# Designing a minibinder for a DUF5615 domain-containing protein

Target, a DUF5615 domain-containing protein from Cyanobacteriota: MTIAALYTDEDMSALVATLLRARGLDITTVPEQATLGKTDREQLEFAASTRRRILTHNRVDFERLHLQYMEEDKQHSGIIVVPQKNAYEVAQRIGILVSALTIEEIRNQLLYA

Starting binder: MEEYAEFLIVLETLSERMQRRVFEVAAKEVDMEVLLRELRKAYRKTGHPNYQTFIRWLEEMMQ

Structure prediction before any mutation:
């Protein structure tokens, strides 16, 4: 069984993190990692350095950052853009994506949940 | 269930093989008869060709 490692920014609901852990996923958050105050680029660099997929509500910012990474030939472990919807639905969509796709298929990708 | 059909459409950025795999995982998490009805409704409402593909895949899974 492959366990996806995930990282969320502070805007992600604590309920989402709880639901993902109930699905068996390894998830950590900005408060748990003491990364509050980092820019979006710094958050992506942190997620990449710890081999975690970053979950974000900030679609436009992370689309731009993803393109910058590709232009600079930098690597990340995956970006999943998450809609602002109820936590149970969001957790289900994320769980589906990460259980259906391998770590290698998610690496360097911008995905939408 | 309408929101579920909308989620399935955003998968179009993936290769067909990956789409099929994500779709199969997603379909197993819900009542497939209900999903089929919602996909047909979404296809009638929008005309989006991916709903027709999803309907075909779901019917294959149900047989």
């Amino acid at each position: 069984m492959t366990i996806a490692a995930l990282y969320t920014d502070e805007d992600m609901s604590a309920l989402v993190a709880t639901l993902l852990r109930a699905r068996g996923l390894d998830i950590t958050t900005v408060p748990e990692q003491a990364t509050l105050g980092k820019t979006d680029r710094e958050q992506l660099e942190f997620a990449a350095s710890t081999r975690r997929r970053i979950l974000t509500h900030n679609r436009v910012d992370f689309e731009r950052l993803h393109l910058q990474y590709m232009e600079e030939d930098k690597q990340h472990s995956g970006i999943i853009v998450v809609p602002q919807k109820n936590a149970y639905e969001v957790a289900q969509r994320i769980g589906i994506l990460v259980s259906a796709l391998t770590i290698e298929e998610i690496r360097n990708q911008l995905l939408y949940a | 269930m309408e929101e579920y059909a909308e989620f399935l459409i955003v998968l179009e950025t993936l290769s067909e093989r990956m789409q099929r795999r994500v779709f199969e995982v997603a379909a197993k998490e819900v009542d497939m008869e209900v999903l089929l009805r919602e996909l047909r409704k979404a296809y009638r409402k929008t005309g989006h060709p991916n709903y027709q593909t999803f309907i075909r895949w779901l019917e294959e899974m149900m047989q």

All structures and effects on binding here are a model's predictions, not measured results.

## K28Q and E29Q

Q: What do the binder changes K28Q and E29Q do to predicted binding?

A: It weakens. In helix 2 of the starting binder, K28 has no lasting target contact, while E29 forms a salt bridge with target R23, hydrogen-bonds to Q92 and rests against I96. The variant cannot be placed reliably on the target, and neither change can be singled out.

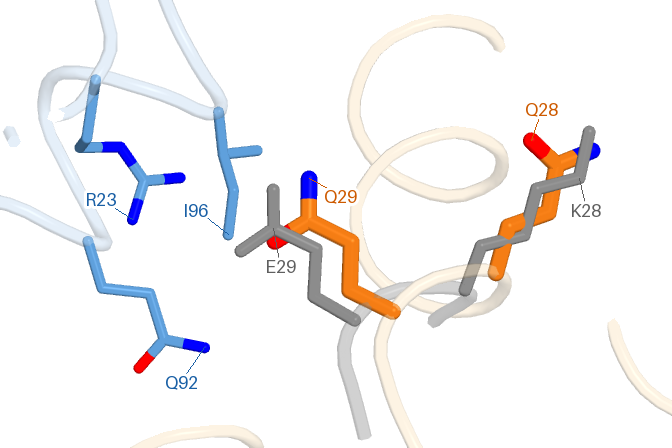
E29Q and K28Q near target R23, Q92 and I96, with old side chains gray, new ones orange and target residues blue. Only one of the repeated predictions is pictured each time, with dashes for its possible hydrogen bonds; only those that persist from model to model count as bonds in the text.

## Y4I and F7W

Q: Is predicted binding preserved, improved or reduced following Y4I and F7W?

A: Greatly improved, making this the best design so far. In binder helix 1, Y4 lies against target I96, whereas I4 only grazes Q92 and I96. W7 keeps the contacts of F7 with target R93, I96, L97 and A113, and adds a hydrogen bond to the Y112 backbone. Tryptophan's ring NH, which phenylalanine lacks, plausibly helps, though the changes come together.

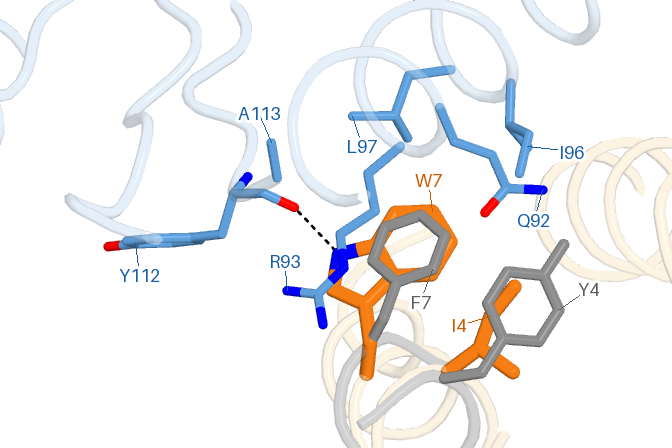
F7W and Y4I near target Q92, R93, I96, L97, Y112 and A113.

## I4T and R21F

Q: Do I4T and R21F loosen the binder's predicted hold?

A: Yes, greatly, and the model finds no convincing placement. I4 makes only light contact, but R21 in binder helix 2 hydrogen-bonds to the target's A100 backbone and forms a salt bridge with E105. Phenylalanine can do neither, which may explain part of the loss.

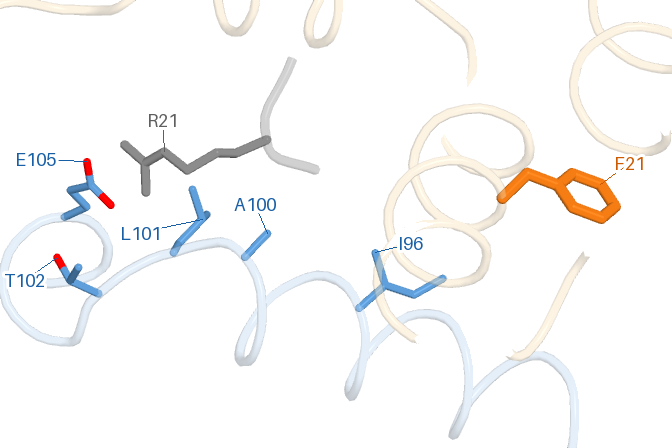
R21F, overlaid on the earlier design's pose, near target A100, L101 and E105.

## W7D

Q: Is the W7D variant predicted to bind better than, worse than or the same as the best design so far?

A: Far worse, with no dependable bound position. Aspartate is short and charged, so it probably cannot replace the binder's broad ring against the largely nonpolar patch around target I96, L97 and A113.

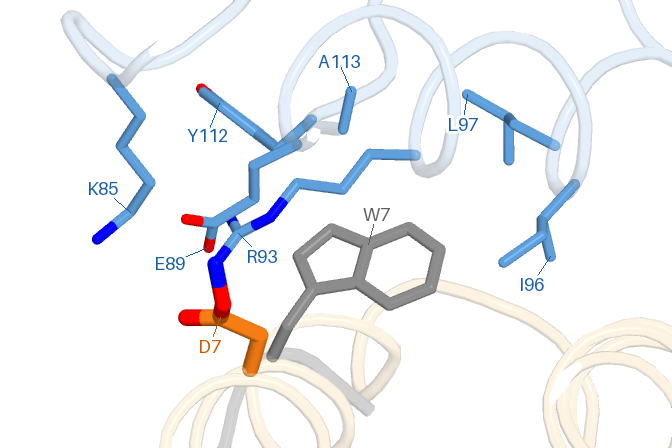
W7D near target R93, I96, L97, Y112 and A113.

## V25L

Q: What consequence does V25L have for predicted binding?

A: Little or none, and V25 stays. In binder helix 2, valine contacts target I96 and A100, while leucine contacts S99 and A100. The longer side chain seems to trade one contact for another.

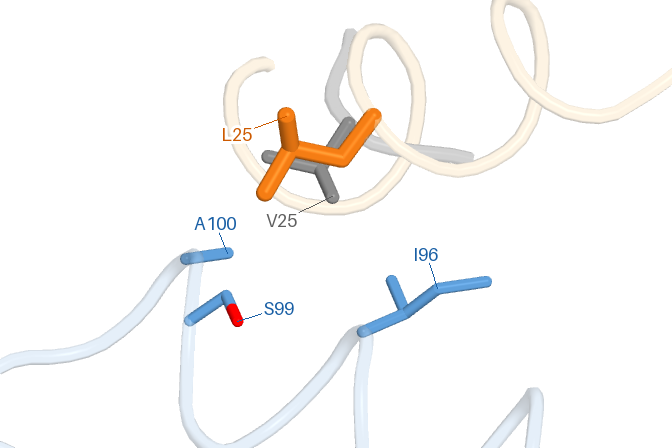
V25L near target I96, S99 and A100.

## W7F and E29Q

Q: Do W7F and E29Q preserve, improve or reduce predicted binding?

A: They reduce it. Binder F7 covers the same target residues as W7 but lacks the hydrogen bond to the Y112 backbone. Binder Q29 only brushes target R23, Q92 and I96, without the salt bridge or hydrogen bond of E29. This variant alone cannot separate the two effects.

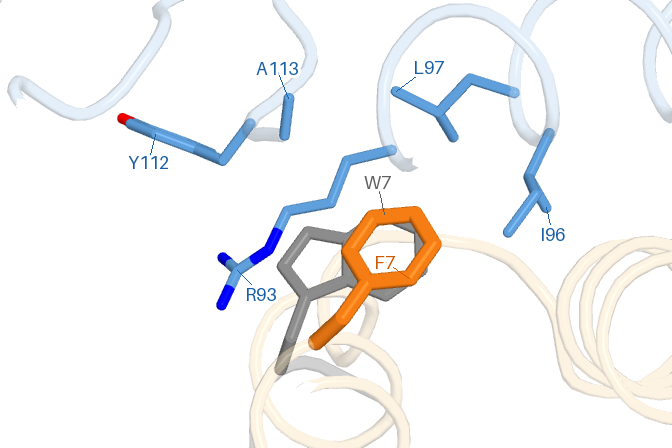
W7F near target R93, I96, L97, Y112 and A113.

## I4Q

Q: Does I4Q weaken the predicted hold on the target?

A: Yes. Binder I4 skims target Q92 and I96, and Q4 skims these and R93. Such faint contacts do not explain the decline.

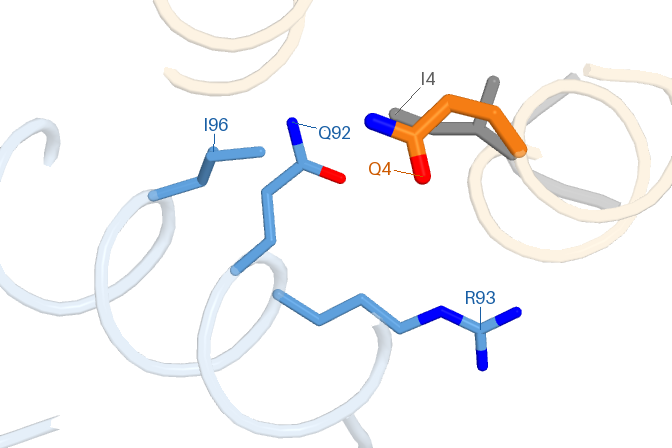
I4Q near target Q92, R93 and I96.

## W7P and V25T

Q: Is the variant with W7P and V25T a better, worse or equal binder in the model?

A: Far worse, and its position on the target is uncertain. Proline removes the W7 ring and its hydrogen bond, and may distort binder helix 1. Threonine adds a hydroxyl where V25 meets the target's nonpolar I96 and A100. Either could contribute.

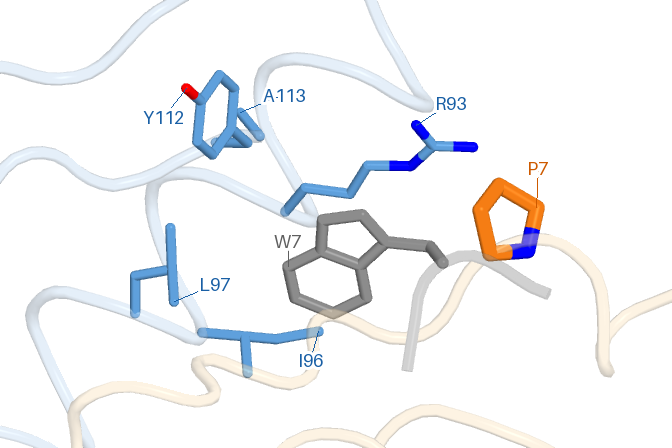
W7P, overlaid on the earlier design's pose, near target R93, I96, L97, Y112 and A113.

## R21Y

Q: What effect is R21Y expected to have on binding?

A: It becomes much weaker, with no reliable placement. This lone change suggests that binder position 21 needs arginine's positive charge and reach, which let it engage both target E105 and the A100 backbone. Tyrosine can donate a hydrogen bond but cannot form the salt bridge.

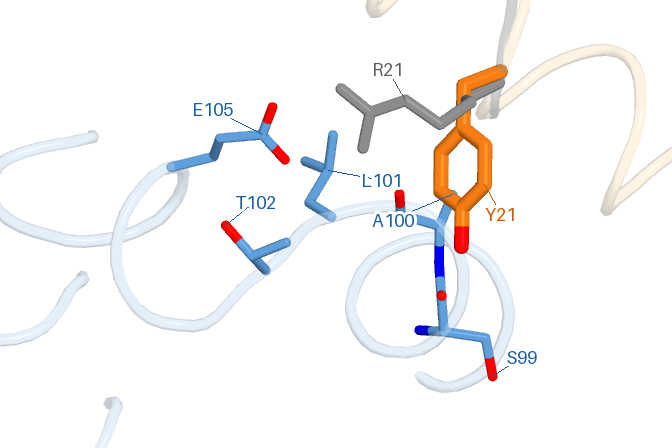
R21Y, overlaid on the earlier design's pose, near target A100, L101 and E105.

## E3G

Q: Is predicted binding preserved, improved or reduced by E3G?

A: Improved, and G3 joins I4 and W7 in the best design so far. In the binder's N-terminal loop, E3 forms a salt bridge with target R93 but sits near the like-charged E89. G3 instead makes a backbone hydrogen bond to R93. Relief from repulsion, perhaps with added flexibility, appears to outweigh the lost salt bridge.

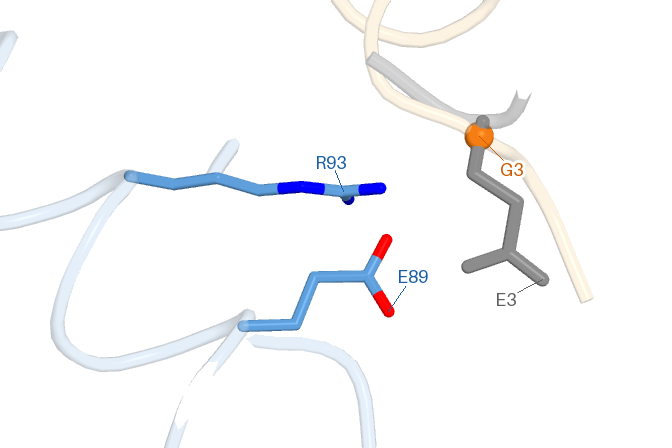
E3G near target E89 and R93.

## W7F and M18E

Q: Do W7F and M18E reduce the binder's modelled grip?

A: Yes, sharply. Binder F7 loses the hydrogen bond to target Y112, and both it and binder V22 lose contact with target L97. In binder helix 2, E18 touches target L101 and E105 as M18 does, but brings a negative charge beside E105. Repulsion probably adds to the losses at position 7.

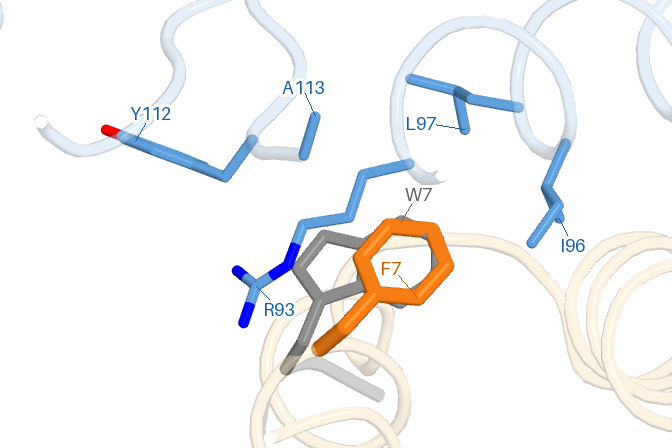
W7F near target R93, I96, L97, Y112 and A113.

## E2D and W7Q

Q: With E2D and W7Q, is predicted binding better, worse or the same?

A: Far worse. In the binder's N-terminal loop, E2 grazes target E89 and R93, while D2 makes no persistent contact. Binder Q7 hydrogen-bonds to the target's R93 backbone and touches R93 and A113, but gives up I96, L97 and the bond to Y112. A new hydrogen bond seems a poor substitute for the ring's nonpolar coverage, although E2D may contribute.

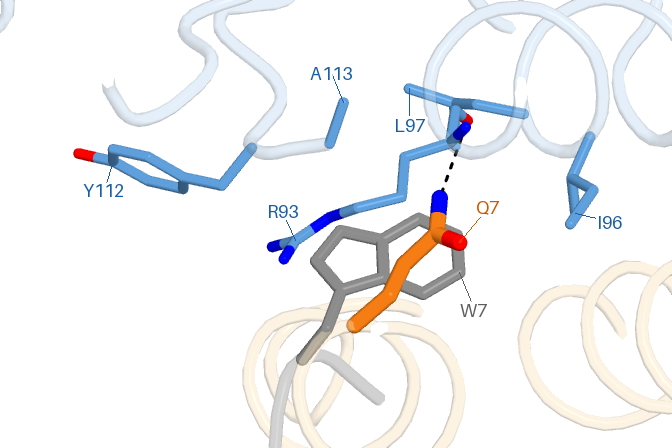
W7Q near target R93, I96, L97, Y112 and A113.

## L11W and R21I

Q: What happens to predicted binding with L11W and R21I?

A: It becomes much weaker, and no trustworthy complex emerges. L11 in binder helix 1 rests on target L97, where tryptophan may be too bulky. Binder I21 cannot reproduce arginine's bonds to target A100 and E105. The result fits the other replacements of R21, so it says little about L11W itself.

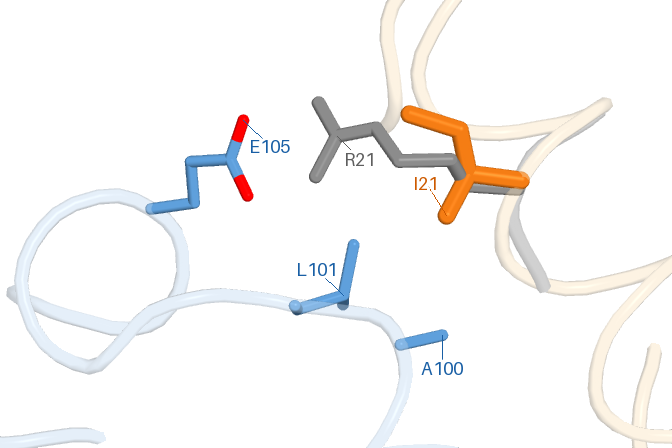
R21I, overlaid on the earlier design's pose, near target A100, L101 and E105.

## L14F and V25I

Q: Do L14F and V25I preserve, improve or reduce computed binding?

A: They reduce it greatly. In the loop after binder helix 1, F14 presses against target L101 and L111, which L14 only brushes. Binder I25 adds target S99 to valine's contacts with I96 and A100, but binder V22 loses target L97. The extra bulk may disturb the fit, though these contacts do not clearly account for so large a drop.

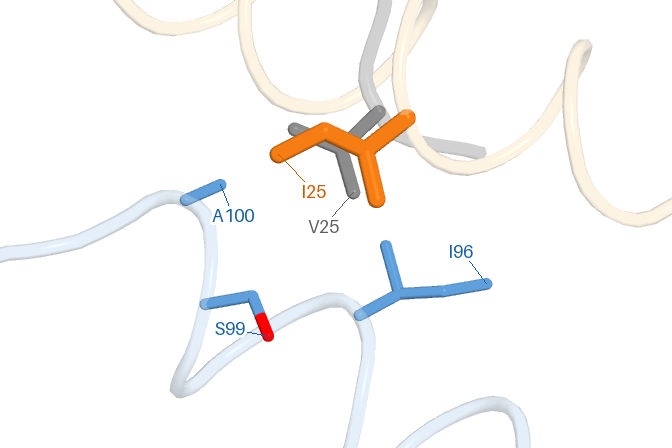
V25I near target I96, S99 and A100.

## V10T and E29Q

Q: Do V10T and E29Q loosen the predicted hold?

A: No, it becomes firmer, and both changes are carried forward. In binder helix 1, T10 lies against target Y112 just as V10 does. Binder Q29 gives up the salt bridge with target R23 but keeps the Q92 hydrogen bond and I96 contact, and binder M1 gains contact with target E89. The source of the gain is unclear, but the salt bridge appears dispensable here. E29Q also occurs in two weaker variants, so its companion changes seem to matter.

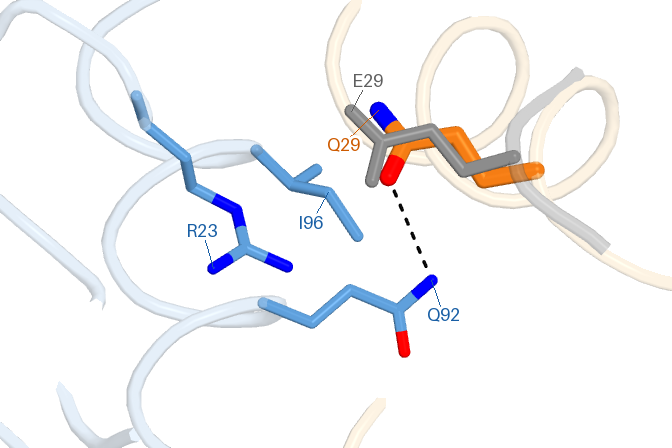
E29Q near target R23, Q92 and I96.

## T10Y and M18E

Q: Is the variant with T10Y and M18E predicted to be better, worse or the same?

A: Far worse, with no credible placement. Tyrosine may crowd target Y112 where the binder's small T10 fits, and E18 would again put a negative charge near target E105. Both variants containing M18E fare badly, but neither tests it alone.

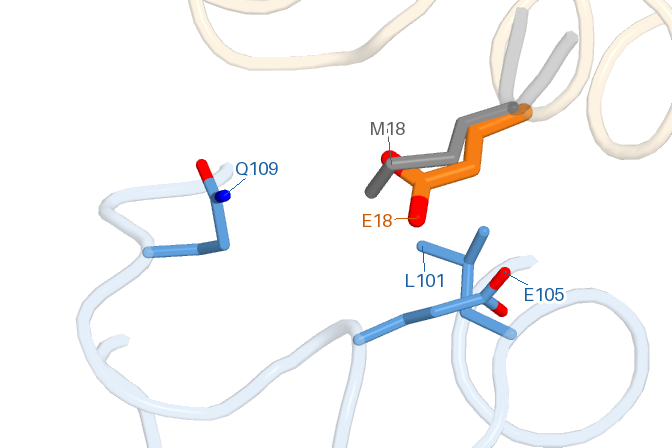
M18E, overlaid on the earlier design's pose, near target L101, E105 and Q109.

## The final design

The best design overall carries E3G, Y4I, F7W, V10T and E29Q. It is predicted to bind far better than the starting binder, and its interface is modelled with confidence.

Final binder: MEGIAEWLITLETLSERMQRRVFEVAAKQVDMEVLLRELRKAYRKTGHPNYQTFIRWLEEMMQ

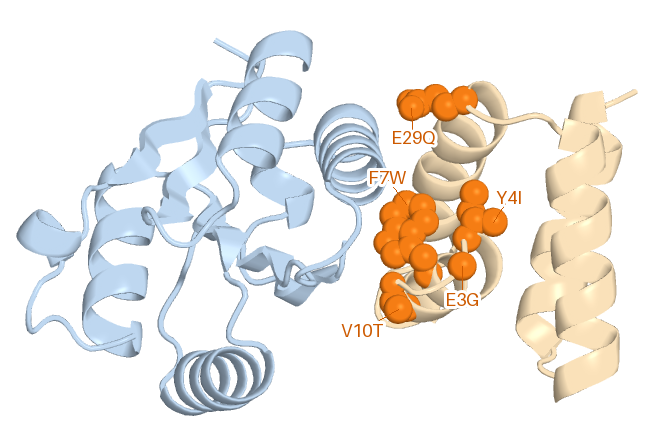
The final complex, with the target pale blue, the binder pale orange and side chains that differ from the start as orange spheres.

## What this target wants from a binder

The predictions favor tryptophan at binder position 7, covering target R93, I96, L97 and A113 while hydrogen-bonding to the Y112 backbone. They also favor arginine at 21, bonded to the target's A100 backbone and E105. Every variant that replaces either residue fares worse.

Around these, the modelled interface relies on nonpolar binder side chains of modest size. M18, V22, V25 and A26 line the target helix from I96 to L101, and L14 meets target Q109 and L111. Leucine is tolerated at 25, and isoleucine does better than glutamine at 4. The best combination has a small threonine at 10 against target Y112 and a neutral glutamine at 29 bonded to target Q92.

The predictions argue against an acidic side chain at binder position 3, near target E89, and probably at 18, near target E105. Large aromatic residues at binder positions 10, 11 and 14 appear only in much weaker variants, though always alongside another change.